Mutating a minibinder against a histidine phosphatase family protein

The target is a histidine phosphatase family protein from Actinomycetes.

Target sequence: MILRTGCGPRGRSTAPAVTHPEATHHVERVVGGWHDAQLTPAGLSAAALIARALRAQIPERAEVELFSSDLRRTRQTAEKIADLFGVNPFLDRRLREKSYGQAGGRPQQWLDQRFVPPPAVGERLDHDEGVQGAETKAVWAQRVYAAMDEIVRSPLRTS

Starting binder sequence: SMSPEMRKRYEQLLEDMLEILEKYAERLEKWAEEEEDPEEKKRMKRDTKRGKKMTKNIQKELKELGIAPGIMIVVIRKGILKFLFL

The two are predicted to dock like this:
């Protein structure tokens, strides 16, 4: 889940922070990453609103395929959409949020005390954040691109 | 209970992730330029443009509803809309 920080379409504009599908790790103040937190009731309501917004923008007759990471909070969001579109989502673990390795599920404070932030200028993609098992941004990008390449290049029924 | 320092780090992570996904659009454009069939090339370019526009429009609507956009990408390929949720 991504904080609402005023990030608009394609990295433009600023807007007040608003709730995006809230998940249990936000309320519990533990690290997400690959920790398999689920949506809260408020998060489920937001997911339903996302689904209705998508339905409104997409013609009823459009052919749609839906892909989601296999993490519970992402699947729950995709399921709200799947129900309205009458499709089944394809799950792909390569679409998961960046891993924080051993920090996942631990108190946020534990990560704060150990996290080595990337420099503002210079190497950010291969930067080692100081947490065992955590992905760099480059590793995250590589697996997401691999999944997207398959999704885009294949006539998809089994992605 | 996010400190200002944590909020700033999280915002930077989000910006980095969006930049990485934006570079993927460049990858799609490169593939279109490599396509030898002129009609398929036209379709690929049109599909990339339509997917970008649709993603932007959906994110705008969600923002107007007070819903922070997550990372959702719409890719169009051969008339099929492919929604990716990360």
């Amino acid at each position: 889940m991504i904080l609402r920080t005023g990030c608009g379409p394609r990295g433009r504009s600023t807007a007040p922070a608003v709730t995006h599908p809230e998940a249990t790790h936000h309320v519990e103040r533990v690290v997400g990453g690959w920790h398999d937190a689920q949506l809260t009731p408020a998060g489920l309501s937001a997911a339903a609103l996302i689904a209705r917004a998508l339905r409104a923008q997409i013609p009823e007759r459009a052919e749609v395929e839906l892909f989601s990471s296999d993490l519970r909070r992402t699947r729950q969001t995709a399921e709200k959409i799947a129900d309205l579109f009458g499709v089944n989502p394809f799950l792909d673990r390569r679409l998961r949020e960046k891993s924080y390795g051993q920090a996942g599920g631990r108190p946020q404070q534990w990560l704060d005390q150990r996290f080595v932030p990337p420099p503002a200028v210079g190497e950010r993609l291969d930067h080692d954040e100081g947490v065992q098992g955590a992905e760099t941004k480059a590793v995250w990008a590589q697996r997401v691109y691999a999944a997207m390449d398959e999704i885009v290049r294949s006539p998809l029924r089994t992605s | 209970s996010m400190s200002p320092e944590m909020r700033k780090r999280y915002e930077q992570l989000l910006e980095d992730m969006l930049e990485i996904l934006e570079k993927y659009a460049e990858r799609l454009e490169k593939w279109a330029e490599e396509e030898e069939d002129p009609e398929e090339k036209k379709r690929m370019k049109r599909d990339t443009k339509r997917g970008k526009k649709m993603t932007k429009n959906i994110q705008k609507e969600l923002k107007e509803l007070g819903i922070a956009p997550g990372i959702m990408i719409v890719v169009i390929r051969k008339g099929i809309l492919k929604f990716l949720f990360l």

Every structure and every change in binding described here is predicted, not measured.

Problem: Is predicted binding tighter or looser after the binder mutations R27Q+L28H+I80R?

Solution: Looser. In the binder's second strand, R80 adds salt bridges to target E63 and E65. In its first helix, however, Q27 gives up a salt bridge to target D149 and packing against Y145, while H28 only grazes target V152. These losses may outweigh the new charge pairs. The starting design remains the template, the best design so far, on which the next trial builds.

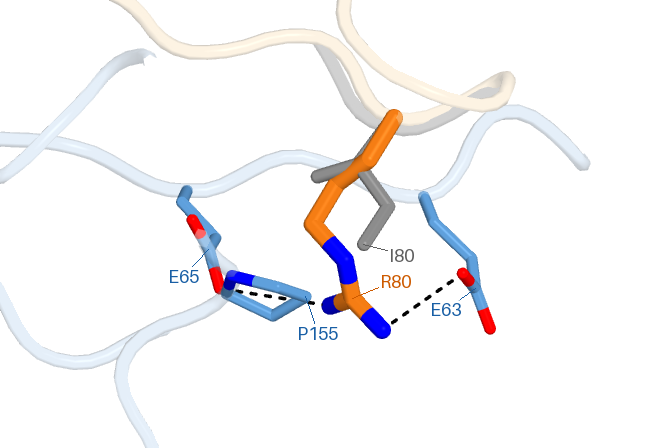
I80R near target E63, E65 and P155, with the old side chain gray, the new one orange and target residues blue. These views use one predicted model apiece and draw its polar contacts as dashes; the text goes by what most predictions agree on, which may be fewer bonds.

Problem: Is modelled binding to the target worse or better with A68E?

Solution: Neither; it is about the same. This binder loop position brushes target V18 and H20 as alanine, and makes similarly faint contacts, including target S13 and A15, as glutamate. The charge finds no steady partner, and the template keeps A68.

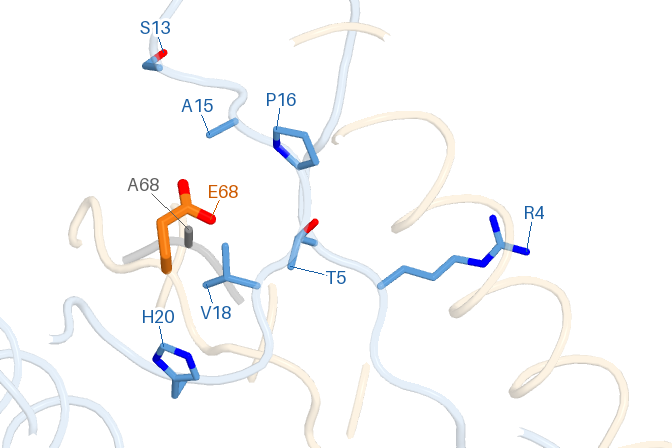
A68E with target S13, A15, V18 and H20.

Problem: Does L14V+L21F+W31H improve the binder's predicted affinity?

Solution: No, it holds roughly steady. In the first helix, position 21 trades target W140 for V144 and M148. H31 loses the tryptophan's contacts with target D149, V152 and R153, and V14 leaves target I2. Gains and losses may cancel, and the template is unchanged.

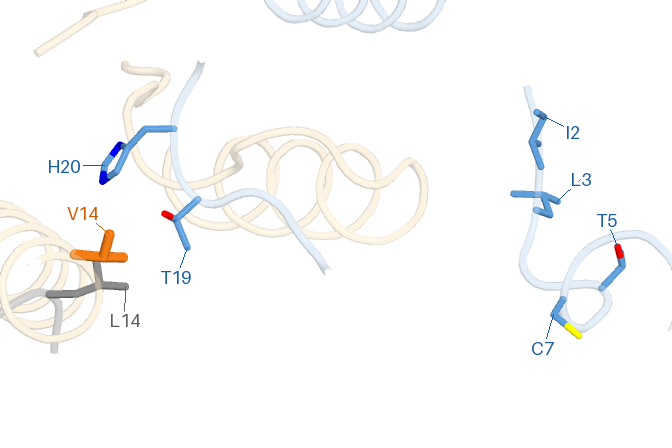
L14V with target I2, L3, T19 and H20.

Problem: Should we expect tighter or looser binding after G79R+K82I+L84P?

Solution: Tighter, in the prediction. The binder shifts, and its second strand pairs differently with the target's strand. R79 takes over the old K82's salt bridge to target E65 and hydrogen bonds to the backbone of I151 and S154. I82 settles against target L66, T74, A78 and I81, a largely nonpolar patch suited to isoleucine. Position 84 moves from target M148 and I151 to T74. No mutation can be credited alone, and all three enter the template.

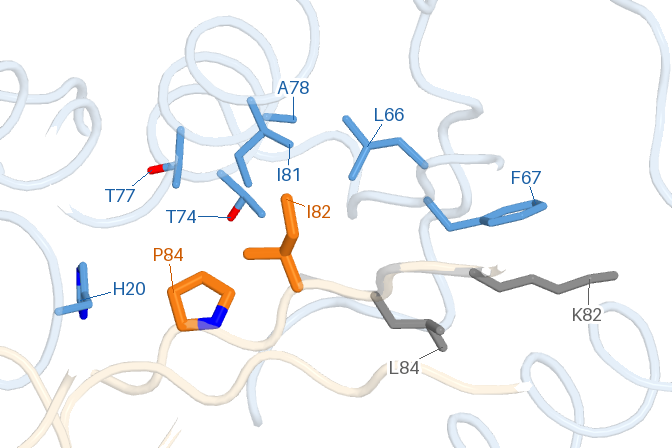
K82I+L84P near target L66, T74, A78 and I81, with the old binder laid onto the new pose.

Problem: Is computed binding worse or better with I71T?

Solution: Worse. I71, in the binder's first strand, rests against target P21 and I50, whereas threonine keeps only I50. The smaller, more polar side chain probably covers this nonpolar surface less well. The template retains I71.

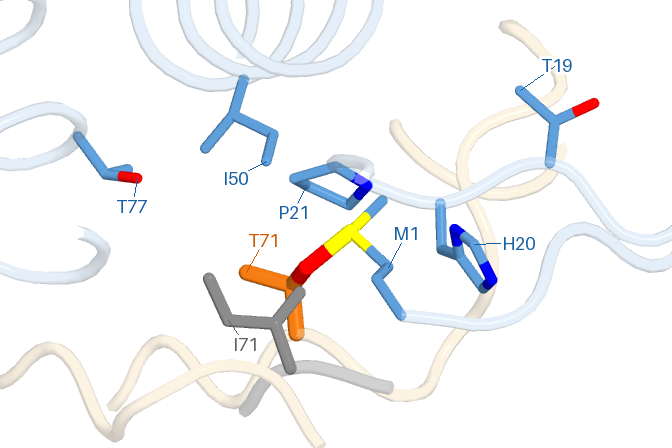
I71T with target H20, P21 and I50.

Problem: Can you tell whether I80K improves predicted affinity?

Solution: It does not; predicted affinity drops. The template's I80 nestles among target L54, I58, V64, L66 and F85, with backbone hydrogen bonds to E65 and F67. With lysine the binder shifts, and K80 instead reaches target E65, I151 and S154. As with arginine earlier, a salt bridge brings no net benefit, suggesting that this strand position prefers a nonpolar residue. I80 stays.

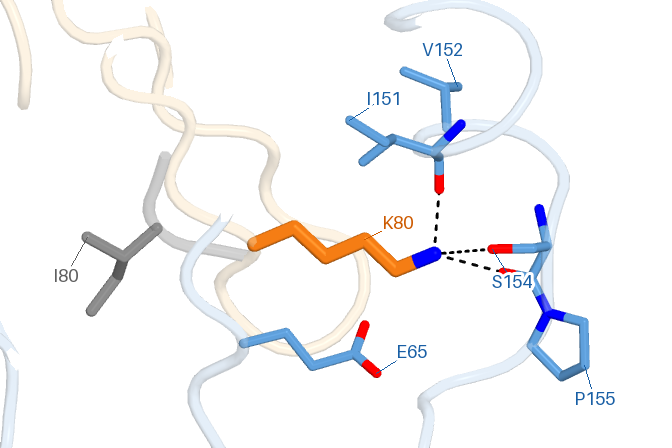
I80K near target E65, I151 and S154, with the old binder overlaid on the new pose.

Problem: Is modelled binding tighter or looser after Y10T+I58N+R79I?

Solution: Looser. The binder sits in a different pose. I79 loses all the arginine's steady contacts, including the salt bridge to target E65. N58, in the second helix, replaces packing against target L54 and Q57 with a hydrogen bond to Q57, while position 10 in the first helix remains peripheral. Either loss could matter, and the template stands.

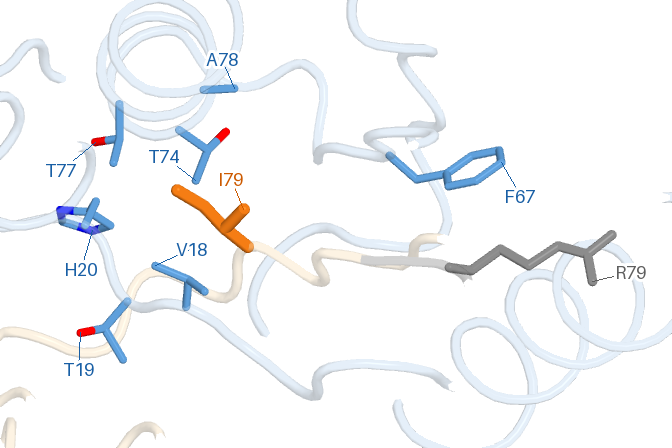
R79I near target H20, F67 and T74, with the old binder superimposed on the new pose.

Problem: Is binding predicted to be worse or better with Y10F+K78I+F83W?

Solution: Worse. The strand residue F83 lies against target L95, V144 and M148, but tryptophan, perhaps too bulky, finds no lasting contact as the binder shifts. Loop position 78 exchanges target E63, L156 and a backbone bond to E65 for target I58, and F10 engages nothing steadily. The effects cannot be separated, and none of these mutations is kept.

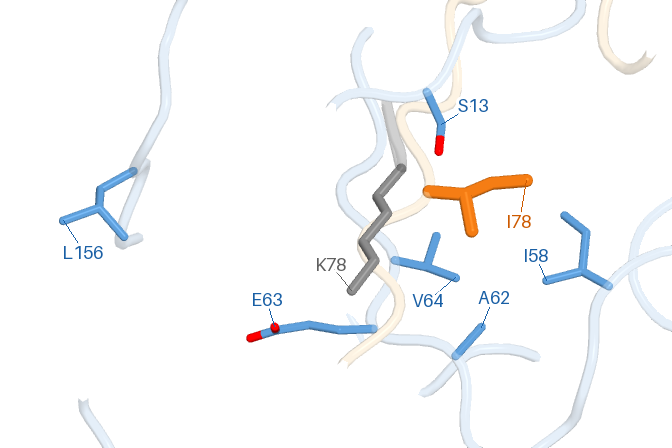
K78I with target I58, E63 and L156.

Problem: Does F85Q raise the binder's computed affinity?

Solution: No, it falls. Binder F85, in the terminal loop, leans against target W140, whereas glutamine meets target P21. Binder L21 also loses W140, so the aromatic ring may help hold a nonpolar cluster together. The template keeps F85.

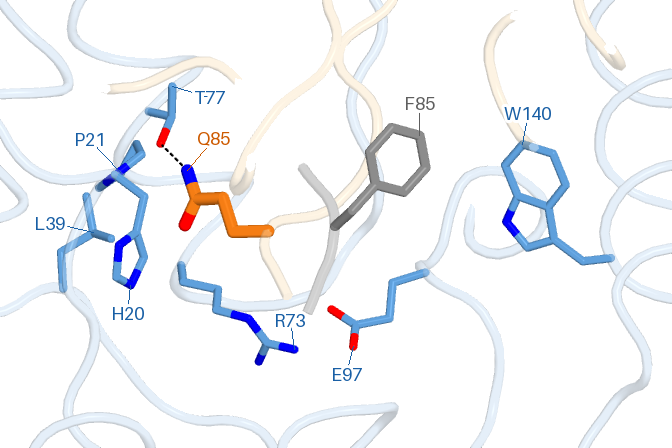
F85Q with target P21, E97 and W140.

Problem: Is predicted binding tighter or looser after L28N+I58Y+L81I?

Solution: Looser. Binder I81 adds target F67, M148 and I151 to the leucine's contact with L95. However, Y58 exchanges target Q57 for A53, N28 loses a faint touch on target V152, and the first helix loses contacts with target K98, F115 and W140. Richer strand packing apparently fails to compensate, so the template is unchanged.

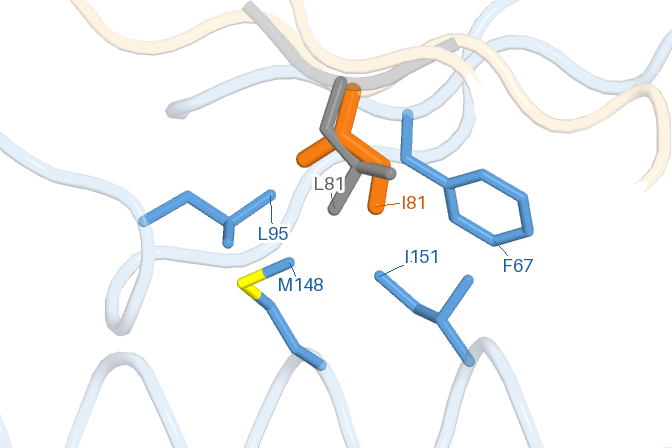
L81I with target F67, L95, M148 and I151.

Problem: Is modelled binding worse or better with I67L?

Solution: Far better. This residue, in the loop after the second helix, moves from target L49 and I50 to A46 and L49. The binder shifts, bringing its M2 and M6 against target H26, and M6 against target R29, though some other first-helix contacts go. Leucine branches farther from the backbone than isoleucine, which may let the whole binder seat better; the local exchange alone hardly explains so large a gain. I67L joins the template.

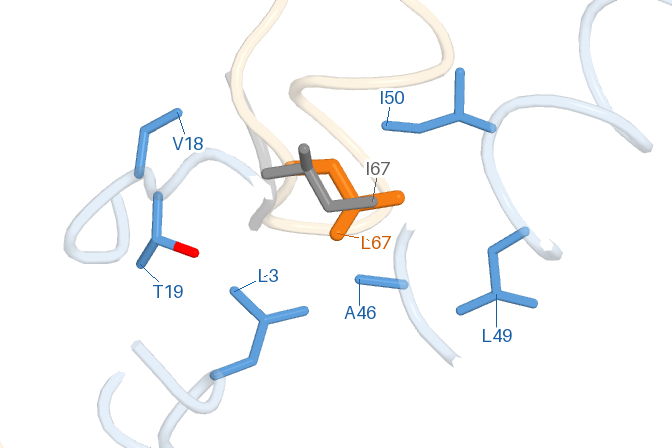
I67L with target A46, L49 and I50.

Problem: Would you expect R7Q to improve affinity for the target?

Solution: No, predicted affinity is essentially steady. Either side chain at this first-helix position merely skims target A17. Nearby, binder Q12 gains contact with target R124 as binder E19 loses its salt bridge to it. The template keeps R7.

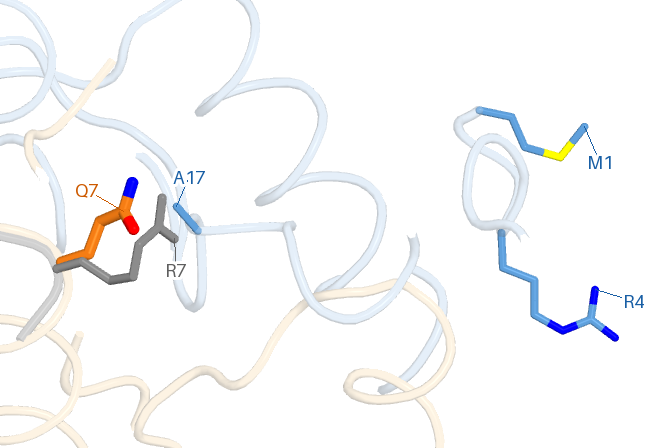
R7Q with target M1, R4 and A17.

Problem: Is computed binding tighter or looser after the binder mutation I58L?

Solution: Far looser. In the second helix, isoleucine fits against target A53, L54 and Q57, and leucine loses Q57. The binder shifts, and its M2 and M6 lose their contacts at target H26 and R29. Asparagine and tyrosine also gave up packing against Q57, in combined trials, so isoleucine's particular shape probably matters. It stays in the template.

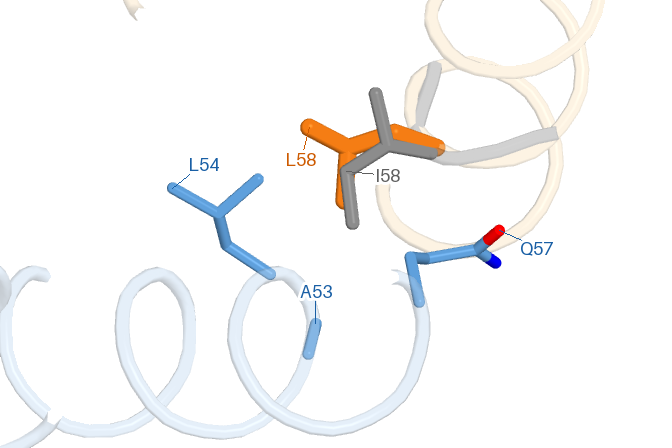
I58L with target A53, L54 and Q57.

Problem: Is predicted binding worse or better with D16G?

Solution: Far worse. D16, in the first helix, forms salt bridges with target R124 and K137. Glycine can form neither, and the binder shifts, losing contacts with target H20, H26 and R29. The missing charge is the likely cause, and glycine may also weaken the helix. D16 is retained.

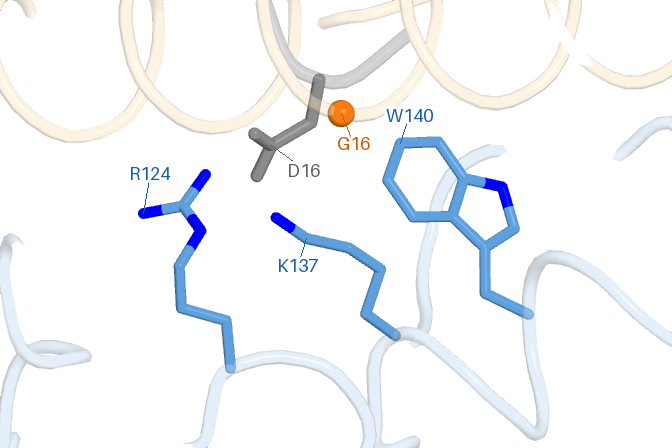
D16G with target R124, K137 and W140.

Problem: Does L14Y improve the binder's modelled affinity?

Solution: No, it drops sharply. L14, in the first helix, only brushes target V18, and tyrosine has no stable target contact, so direct contacts explain little. The binder shifts, and its M2 and M6 let go of target H26. Since valine was tolerated in an earlier combination, the large ring may disturb how the helix sits. The template keeps L14.

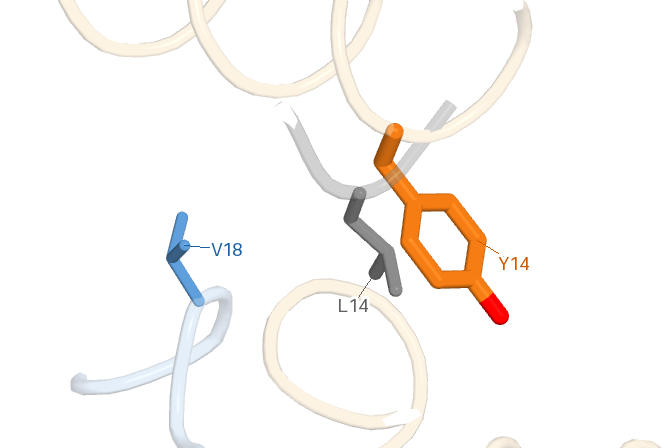
L14Y with target V18.

The best design carries I67L+G79R+K82I+L84P and is predicted to bind far better than the start, with a confidently modelled interface.

Final binder sequence: SMSPEMRKRYEQLLEDMLEILEKYAERLEKWAEEEEDPEEKKRMKRDTKRGKKMTKNIQKELKELGLAPGIMIVVIRKRILIFPFL

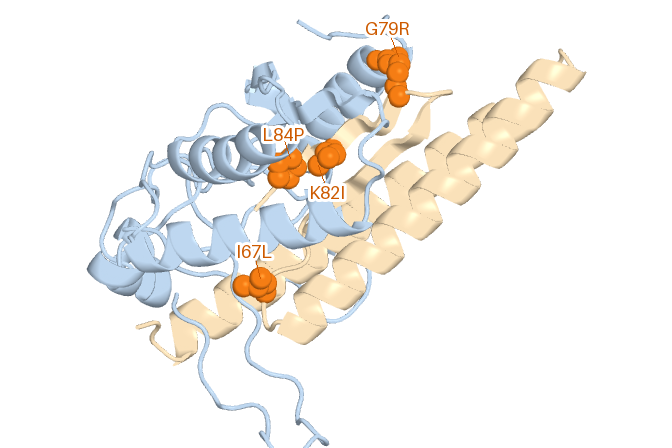
The whole final complex, with the target pale blue, the binder pale orange and the side chains that differ from the start as orange spheres.

The predictions favor a binder whose second strand pairs with the target backbone at E63, E65 and F67. Binder R79 supplies a positive charge for target E65, followed by nonpolar residues: I80 against target I58 and A62, I82 against target L54, V64 and L66, F83 against target M148 and I151, P84 against target L66, and F85 against target L95 and V144. In the first helix, they favor acidic D16 facing target R124 and K137, with nonpolar residues covering target W140 and with R27 paired to target D149. Along the target helix from A46 to Q57, they favor precise aliphatic shapes: leucine at binder position 67 and isoleucine at 58 and 71.

They disfavor a positive charge at binder position 80, polar replacements at 71 and 85, glycine at 16 and a bulky ring at 14. Even leucine and isoleucine should not be treated as interchangeable against this target.